The target here is the Ribosomal RNA large subunit methyltransferase H (RlmH) from bacteria, an enzyme that methylates 23S ribosomal RNA, and the binder is a nanobody. Structures and binding changes alike are model predictions, not measurements, so whether any of these designs really binds is unknown. Numbering runs sequentially along each chain as shown, so it won't match the usual antibody schemes.

Target sequence: MKFTFLFVDKTHAKIWQATEAEYLERLSHFVKYEIKIIPPIKNKTPHECIRLESKKLIEHLNKSNNYIVILDKSGKTPSSEEMAAKLELWQSQSKNITFVIGGTFGLSKESVQKANFVWSLSNLTFTHEMVRTIMFEQLYRAFTIIKDLPYHY
Starting nanobody: QVQLQESGGGLVQAGGSLRLSCAASGSVLYVLRSGWYRQAPGKQRELLASISYGGRANYADSVKDRFTISRDNAKNTVYLQINSLKPEDTAVYYCNSLLVITNSPGGDYWGQGTQVTVSS

Folding the sequences together gives this model.
């Protein structure tokens, strides 16, 4: 099992770089991963940014047979235990997984429809940089549950 | 192409100082945890100091008061200041860093090493 993290833009804020790096370091003990960065669209309306960025995301997704997990508030909101059970099932099926997080303005409905699973962290709206850190922490937490390590209580 | 490159080694008199650098180059997003190691001929490679992305450092007892690890995340570079050098510090010094790389799998990378020679 290998993870591909497909993001629009890199993380710029130093505080989110630091937290992201912490959980990426922890994840490296459980899973091999790579990060793919799509350059953001600049100097356009929010709707044009979404459309053009989503077009590039879809092009990347179409080049792969990976199982597609897209982070979007329209998705299912599994508990930490449910997320661990999903991850364990995917691991048993030898899936390679692409996790997609959109840019500042989010994702098109067309790009979300490419998902095999749409994952909502909550009904709240977060910045895309915060979503990355939370996702990495939740993936780490899921591995600690699978491995019965002292982290999740 | 992703590489770690050490520099700053050389010949120095006992009691002297050197600053070693370990620079990551290529499509590197993050240099995560990093460590400085040394290996004298016929001995095992030993960990001297480690540093997290956020700057939290740990030291081997043998060097704790003489060596200082630091980092500049903007330059993807980790440093080892080595002070009050002794002939026993003569070794090849290596860095090891956990790298996050764009469009390629990351992992642990080693530099080729830099020689430090301390004359008495």
């Amino acid at each position: 099992m290998k993870f591909t993290f497909l993001f629009v833009d890199k993380t710029h804020a130093k505080i989110w770089q630091a937290t992201e790096a912490e959980y990426l370091e922890r994840l490296s003990h459980f899973v091999k991963y790579e990060i793919k960065i799509i350059p953001p669209i600049k100097n356009k309306t929010p709707h044009e940014c979404i459309r053009l960025e989503s077009k590039k995301l879809i092009e990347h997704l179409n080049k792969s047979n990976n199982y597609i997990v897209i982070l979007d508030k329209s998705g299912k909101t599994p508990s930490s235990e449910e997320m661990a059970a999903k991850l364990e099932l995917w691991q048993s099926q030898s899936k390679n997984i692409t996790f997609v997080i959109g840019g500042t303005f989010g994702l098109s409905k067309e790009s979300v429809q490419k998902a095999n699973f749409v994952w909502s962290l909550s009904n709240l709206t977060f910045t895309h940089e915060m979503v990355r850190t939370i996702m990495f922490e939740q993936l780490y937490r899921a591995f600690t549950i699978i491995k019965d390590l002292p982290y999740h209580y | 192409q992703v590489q770690l490159q050490e520099s700053g080694g050389g010949l120095v008199q006992a009691g002297g100082s050197l600053r070693l650098s370990c620079a990551a180059s290529g499509s590197v997003l993050y240099v995560l945890r990093s460590g400085w190691y040394r290996q004298a001929p016929g001995k095992q490679r030993e960990l001297l100091a480690s540093i997290s992305y956020g700057g939290r450092a740990n030291y081997a007892d043998s060097v704790k008061d003489r060596f200082t690890i630091s980092r500049d995340n903007a330059k993807n570079t980790v440093y080892l200041q080595i002070n009050s050098l002794k002939p026993e510090d003569t070794a090849v010094y290596y860095c090891n860093s956990l790298l996050v790389i764009t469009n390629s799998p990351g992992g642990d990378y080693w530099g080729q090493g830099t020689q430090v020679t301390v004359s008495s």

In its modelled pose, the starting nanobody used CDR1 and CDR3 for most of its contacts, with a smaller contribution from CDR2. From CDR1, Y30 packed on Q17, E20 and L24 of a target helix and hydrogen-bonded to E20. L32 sat on A21, L24 and E25 of the same helix, R33 made a backbone hydrogen bond to E25, and L29 reached I35 on a neighboring strand. Y53 in CDR2 covered the target's A18 and A21. In CDR3, V100 packed on I35, T102 packed on I37, and N103 paired backbone to backbone with I35.

The first design carried L32Q/R33F/T102L, which changed two CDR1 residues on the target's helix and the CDR3 threonine on I37. With these mutations, the binder was predicted to bind the target far less readily, so the start stayed the running best. The model gave no trustworthy placement for the new side chains. Glutamine is a poorer match than leucine for the greasy A21 and L24, which may have contributed, but the three changes can't be separated.

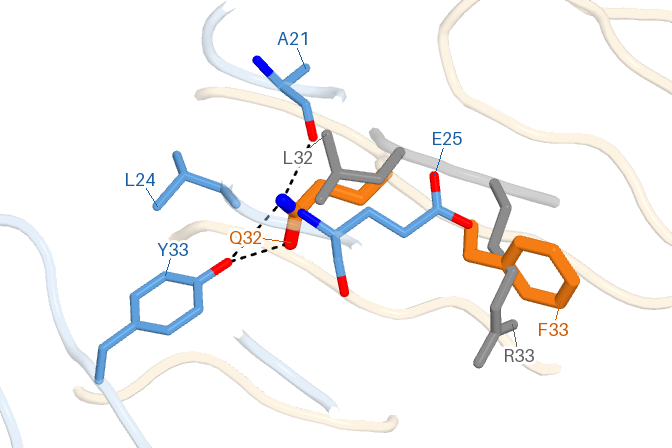
Close-up of L32Q and R33F near target residues A21, L24, E25 and Y33, with old side chains gray, new ones orange and the target's residues blue. Here and below, any dashes link polar atoms that lie close in one sampled model; a bond that most other predictions lack is treated as absent in the text.

Next came I101V/G106V, both in CDR3. I101 only grazed the target's I35, and G106 had slight contact with Y33. Against the target, I101V/G106V was predicted to make for a better binder, and it became the running best. V101 still only grazed I35, while V106 packed on Y33 and paired with it backbone to backbone. The added side chain at 106 probably helped, though the two mutations weren't tested apart.

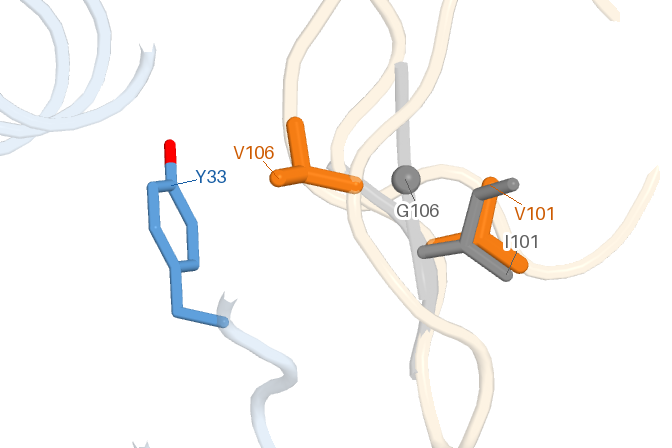
Close-up of G106V and I101V near target residue Y33.

Y30S was a single mutation in CDR1. Y30 now packed on the target's Q17, E20, A21 and L24 and hydrogen-bonded to E20. For binding to the target, Y30S was predicted to be very harmful, and it was dropped. S30 kept only a faint contact with A21, and the binder's L29 also lost its packing on I35. Serine is likely just too small to replace the tyrosine ring.

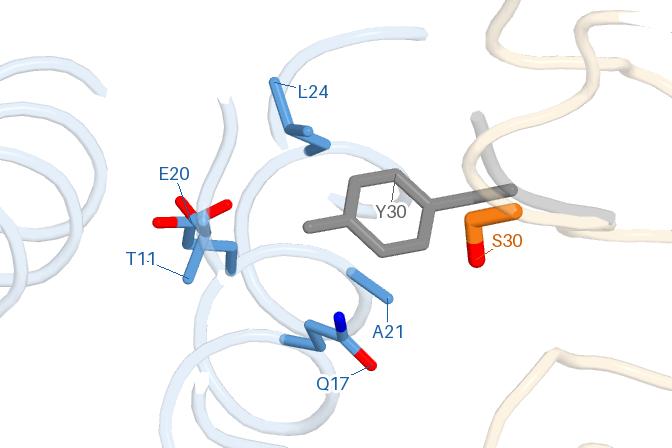
Close-up of Y30S near target residues T11, Q17, E20, A21 and L24.

Y30L/S52T changed that same tyrosine, plus a CDR2 serine that only brushed the target's E25. Relative to the running best, Y30L/S52T was predicted to strongly disfavor complex formation with the target, so it wasn't kept. L30 packed on A21 alone, T52 touched E25 as lightly as before, and L29 moved onto I37. Leucine is greasy but has neither the aromatic ring nor the hydroxyl, which is the likelier problem, although S52T came along with it.

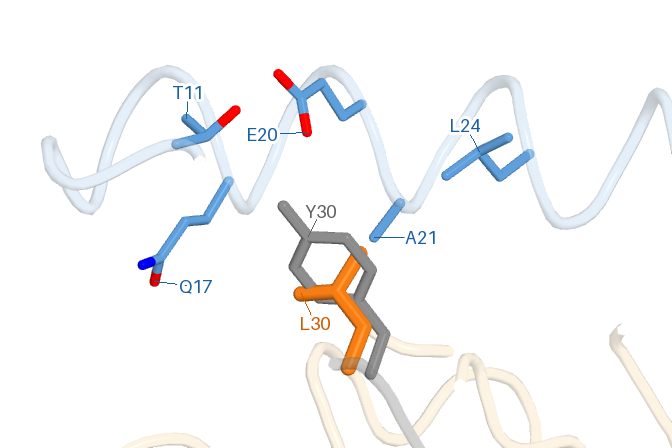
Close-up of Y30L near target residues T11, Q17, E20, A21 and L24.

L32P/R33A went back to the CDR1 pair, where L32 packed on the target's A21, L24 and E25 and R33 made its backbone hydrogen bond to E25. In the L32P/R33A variant, the binder's predicted hold on the target was much weaker, and the running best stood. P32 kept only A21, and A33 just grazed E25. New packing by L98 on E25 and S28, and by V100 on L24, didn't make up for it. Both replacements offer less side chain to the helix, a plausible reason that doesn't say which one mattered more.

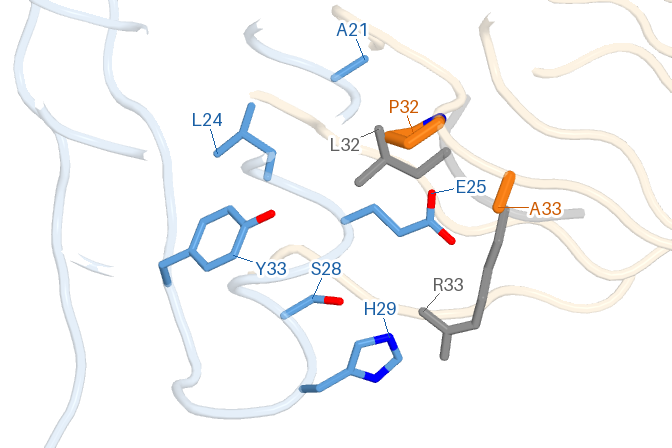
Close-up of L32P and R33A near target residues A21, L24, E25, S28, H29 and Y33.

G54V sat in CDR2, at a glycine with no steady contact to the target. In terms of binding the target, G54V was predicted to make the binder superior to the running best, and it was carried forward. V54 only skimmed the target's A18, and Y30 gave up its packing on A21. Those contacts don't explain the gain.

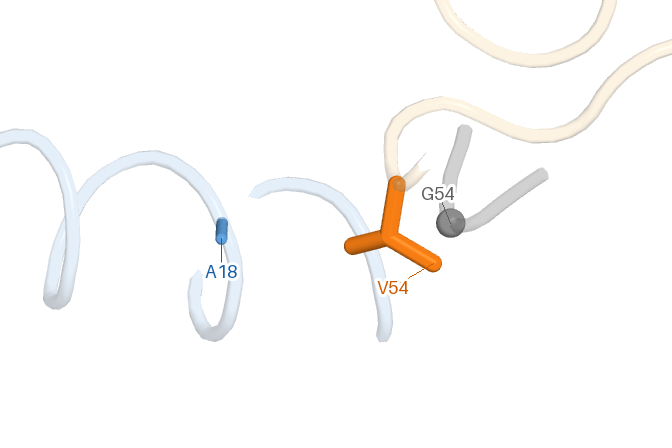
Close-up of G54V near target residue A18.

A57T/V100T/T102I combined a CDR2 residue with no steady target contact, the CDR3 valine packed on I35, and T102, which by now only skimmed I35 and I37. With the three together, the binder was predicted to bind the target about as before, so the running best was left alone. T100 packed on Y33 and I35, I102 packed on I37, and T57 still touched nothing steadily. L29 also reached K10, and R56 formed a salt bridge with the target's E22. Why these extra contacts brought no gain isn't clear from the model.

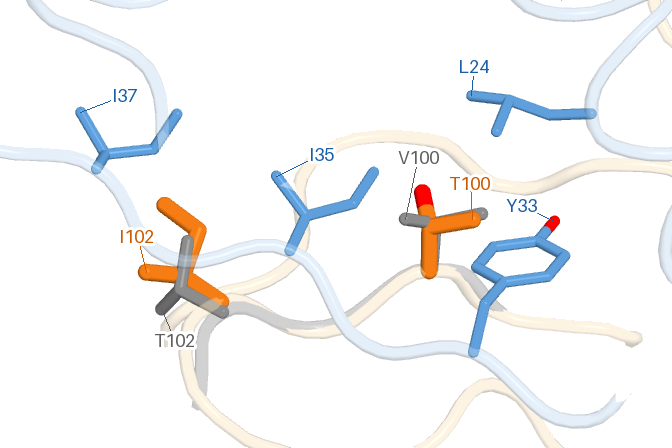
Close-up of V100T and T102I near target residues L24, Y33, I35 and I37.

Y30P/S104A paired the CDR1 tyrosine, on Q17, E20 and L24, with a CDR3 serine that brushed the target's Y33 and E34. Against the target, Y30P/S104A was predicted to make for a much worse binder, and it was set aside. P30 had no steady contact and A104 only grazed E34. R33 and Y53 picked up hydrogen bonds on the helix, but L29 and N103 both lost I35. Losing the aromatic side chain at 30 again looks like the likeliest cause.

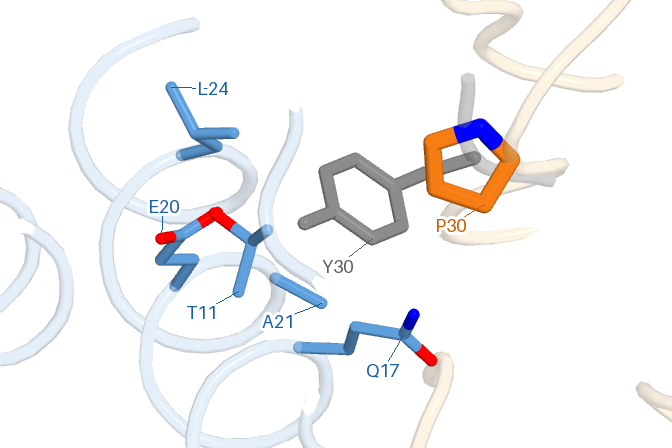
Close-up of Y30P near target residues T11, Q17, E20, A21 and L24.

V101L enlarged a CDR3 side chain that only grazed the target's I35. For binding to the target, V101L was predicted to be inconsequential, and the running best didn't change. L101 grazed I35 just as lightly. L98 gained packing on E25 and V100 on Y33, while N103 lost its backbone pairing with I35. A side chain with so little target contact probably has little to gain from extra size.

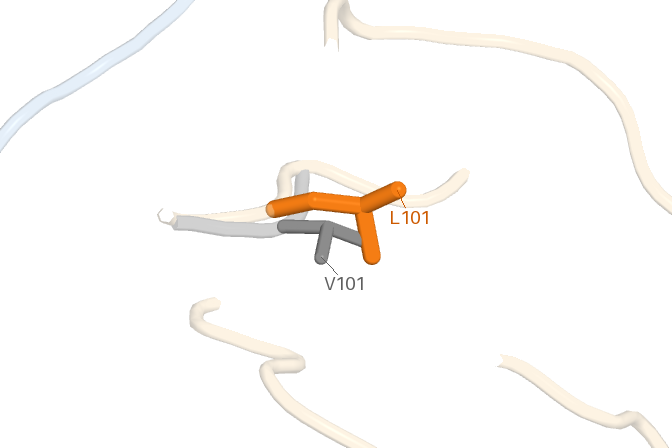
Close-up of V101L, with no target residue near enough to be drawn.

Y30S/T102I/V106N changed the CDR1 tyrosine, the threonine skimming I35 and I37, and the valine packed on and paired with the target's Y33. Relative to the running best, the trio was predicted to strongly disfavor complex formation with the target, so it was not kept. S30 had no steady contact and I102 only grazed I35. N106 kept the valine's contacts with Y33 and added a side-chain hydrogen bond to its backbone. Y30S had been very harmful alone, so it probably accounts for much of the loss.

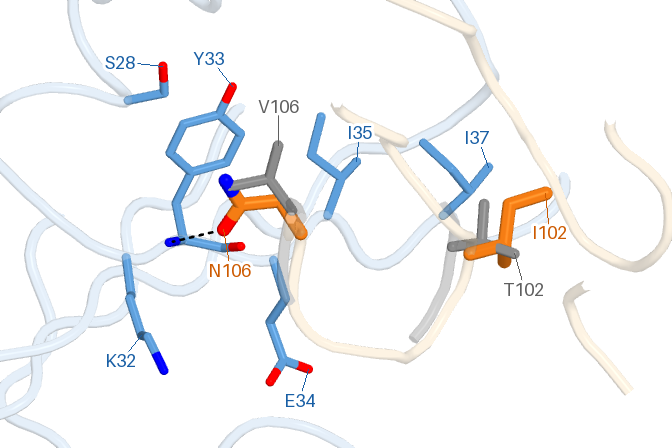
Close-up of V106N and T102I near target residues S28, K32, Y33, E34, I35 and I37.

Y30K/V54A/L98Y changed the same tyrosine, the CDR2 valine skimming A18, and a CDR3 leucine brushing the target's E25 and S28. In this variant, the binder's predicted hold on the target was much weaker, and the running best stood. K30 packed on Q17, E20 and A21 and formed a salt bridge with E20, A54 grazed E22, and Y98 packed on S28. The backbone pairings of N103 with I35 and V106 with Y33 were both lost. A charge pair with E20 apparently doesn't replace the aromatic ring, though three mutations share the result.

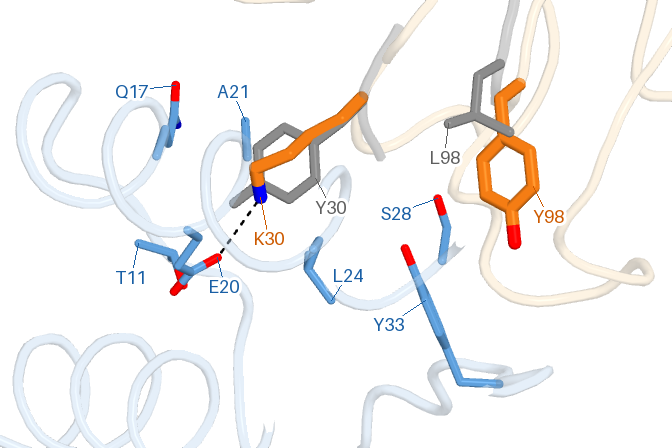
Close-up of Y30K and L98Y near target residues T11, Q17, E20, A21, L24, S28 and Y33.

Y30I/R33N changed the tyrosine along with R33, which packed on the target's E25 and made a backbone hydrogen bond to it. In terms of binding the target, Y30I/R33N was predicted to make the binder inferior to the running best, and it was dropped. N33 kept both contacts with E25, but I30 only grazed L24. With position 33 so little changed in contact, the missing tyrosine is the likelier cause, though not a proven one.

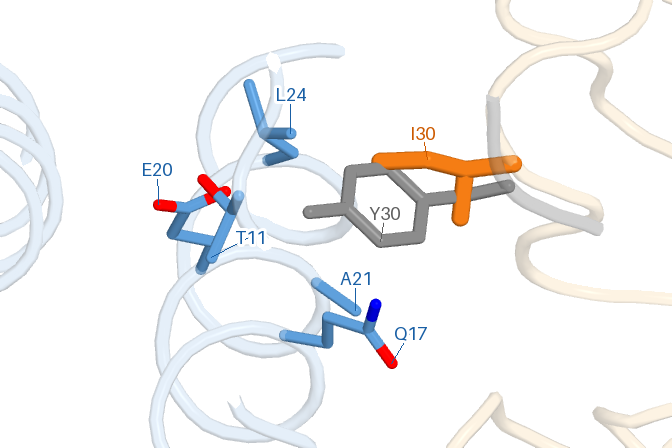
Close-up of Y30I near target residues T11, Q17, E20, A21 and L24.

L98E/V100M/N103I altered three CDR3 residues: L98 brushing E25 and S28, V100 on I35, and N103 in its backbone pairing with I35. With these mutations, the binder was predicted to bind the target far less readily, so they were not adopted. The model couldn't place the new residues reliably. L98E sets a negative charge near the target's E25, which may have hurt, but nothing isolates it.

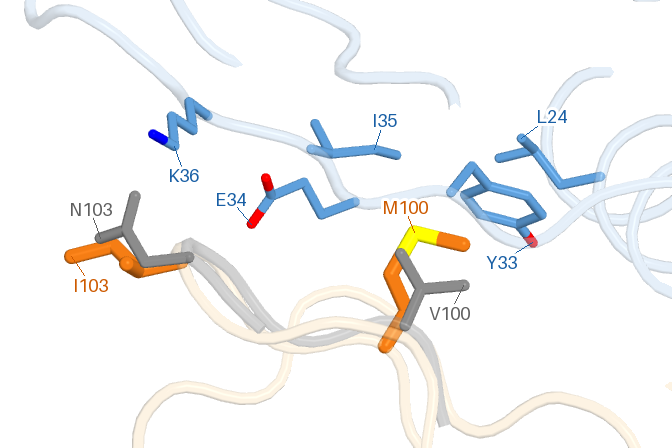
Close-up of V100M and N103I near target residues L24, Y33, E34, I35 and K36.

T102I/N103D/D108H also fell in CDR3. T102 skimmed I35 and I37, N103 paired with the backbone of I35, and D108 had no steady target contact. Against the target, T102I/N103D/D108H was predicted to make for a better binder, and it became the running best. I102 packed on I37, D103 kept the backbone pairing and added a salt bridge with K36, and H108 still touched nothing steadily. Greasy against greasy at I37 is a reasonable part of the explanation, but the three came as a set.

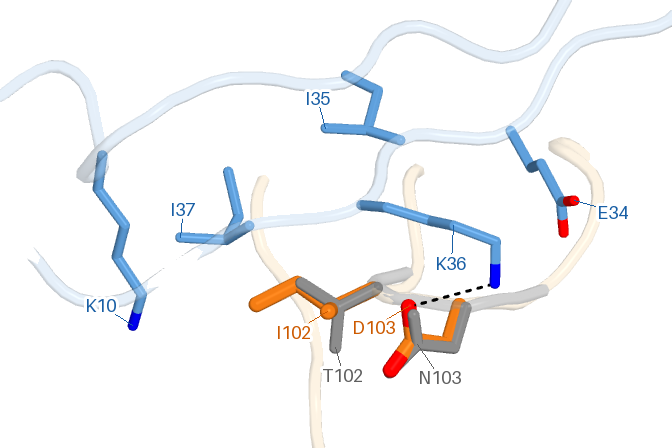
Close-up of N103D and T102I near target residues K10, E34, I35, K36 and I37.

L32K/D103L changed the CDR1 leucine on A21, L24 and E25, and the aspartate paired with I35 and K36. For binding to the target, L32K/D103L was predicted to be very harmful, and the running best stayed put. Neither new side chain got a dependable placement. A charged lysine probably suits the greasy A21 and L24 badly, with D103L as a possible second cause.

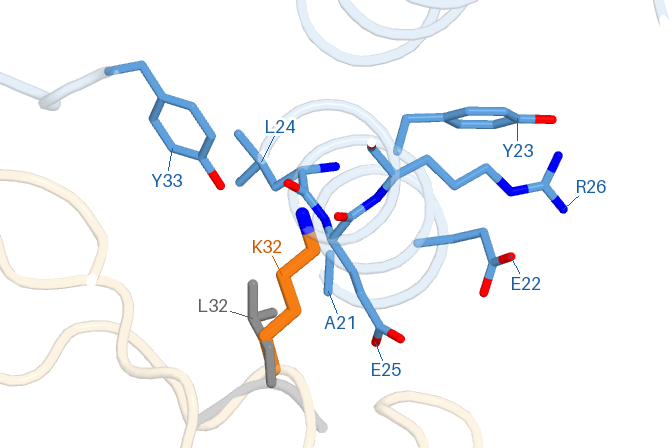
Close-up of L32K, laid onto the earlier design's pose, near target residues A21, E22, Y23, L24, E25, R26 and Y33.

I102D was a single mutation at the isoleucine packed on the target's I37. Relative to the running best, I102D was predicted to disfavor complex formation with the target, and it was not carried forward. D102 still packed on I37 and its side chain hydrogen-bonded to that residue's backbone, but D103 now lay close to the like-charged E34. A charged side chain is likely a poorer partner for I37 than a greasy one, even with the new hydrogen bond.

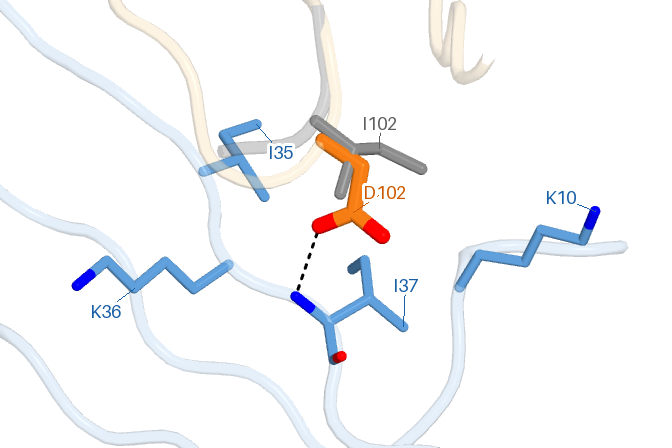
Close-up of I102D near target residues K10, I35, K36 and I37.

D103S tested the neighboring aspartate alone, with its backbone pairing to I35 and salt bridge to K36. In the D103S variant, the binder's predicted hold on the target was essentially unchanged, so the running best was kept. S103 held the backbone pairing but lost the salt bridge, and V106 lost its packing on S28. The charge pair with K36 therefore seems to add little by itself.

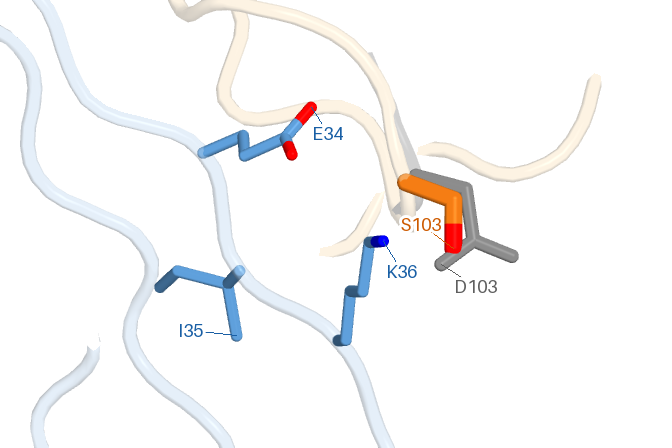
Close-up of D103S near target residues E34, I35 and K36.

R33A/V100P/P105F changed R33, which now packed on E25 and formed a salt bridge with it, V100 on I35, and P105, which brushed the target's Y33 and E34. In terms of binding the target, R33A/V100P/P105F was predicted to make the binder far inferior to the running best, and it was rejected. F105 packed on K2, K32, Y33 and E34, but A33 kept only packing on E25 and P100 merely grazed Y33 and I35. Losing the charge pair with E25 may have contributed, though the mutations can't be told apart.

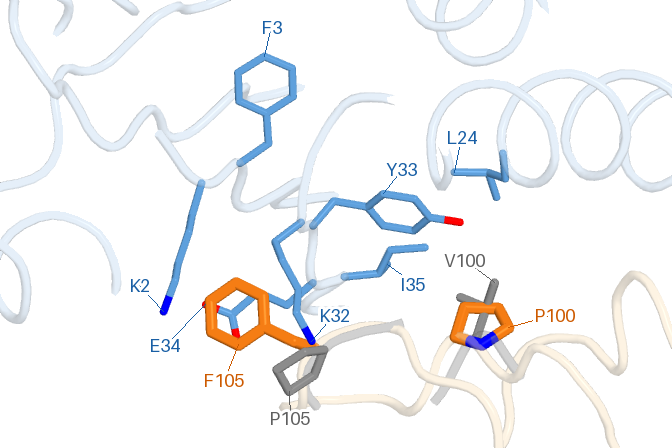
Close-up of P105F and V100P near target residues K2, F3, L24, K32, Y33, E34 and I35.

That leaves the T102I/N103D/D108H design as the overall best, also carrying I101V, G106V and G54V. It was predicted to bind far better than the start.

Final nanobody: QVQLQESGGGLVQAGGSLRLSCAASGSVLYVLRSGWYRQAPGKQRELLASISYVGRANYADSVKDRFTISRDNAKNTVYLQINSLKPEDTAVYYCNSLLVVIDSPVGHYWGQGTQVTVSS

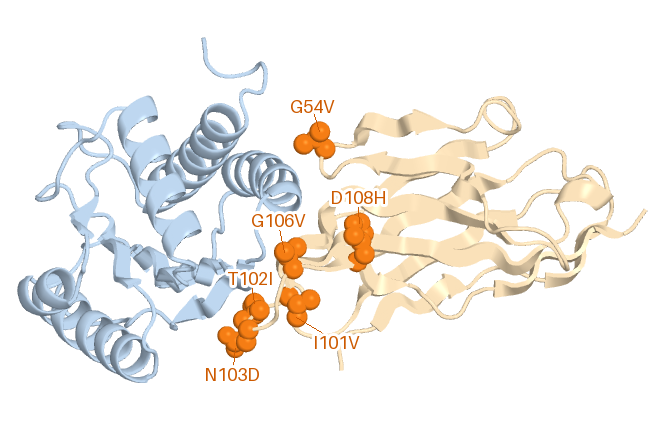
The whole final complex, target pale blue and binder pale orange, with side chains that differ from the start shown as orange spheres.

So what does this target want from a binder? Above all, the predictions favor a tyrosine at position 30, against the target's Q17, E20 and L24. Serine alone was very harmful there, and leucine, isoleucine, proline and lysine all sat in weaker designs. Position 32 seems to want a greasy side chain on A21 and L24. Glutamine, proline and lysine all did badly, though always alongside other mutations. Arginine at 33 suits the acidic E25, but no variant tested it alone.

On the strand side, the predictions favor a greasy residue at 102 facing I37, and they count against aspartate there. Valine at 106, against Y33, came with a gain but was never isolated. Valine at 100 fits I35. Threonine was tolerated there in a mixed design, while methionine and proline appeared only in poor ones. Position 103 accepts aspartate or serine, so the salt bridge to K36 looks optional, and isoleucine and leucine there appeared only in failing combinations. L98 is best left alone, since glutamate and tyrosine both came with large losses. Valine at 54 helped by itself, for reasons the contacts don't show. L29 and Y53 also touch the target but were never changed, so their importance is untested.

The broader caution is that new contacts didn't reliably mean better predicted binding. Several designs gained hydrogen bonds, salt bridges or packing and still came out level or worse, most clearly when Y30 was gone.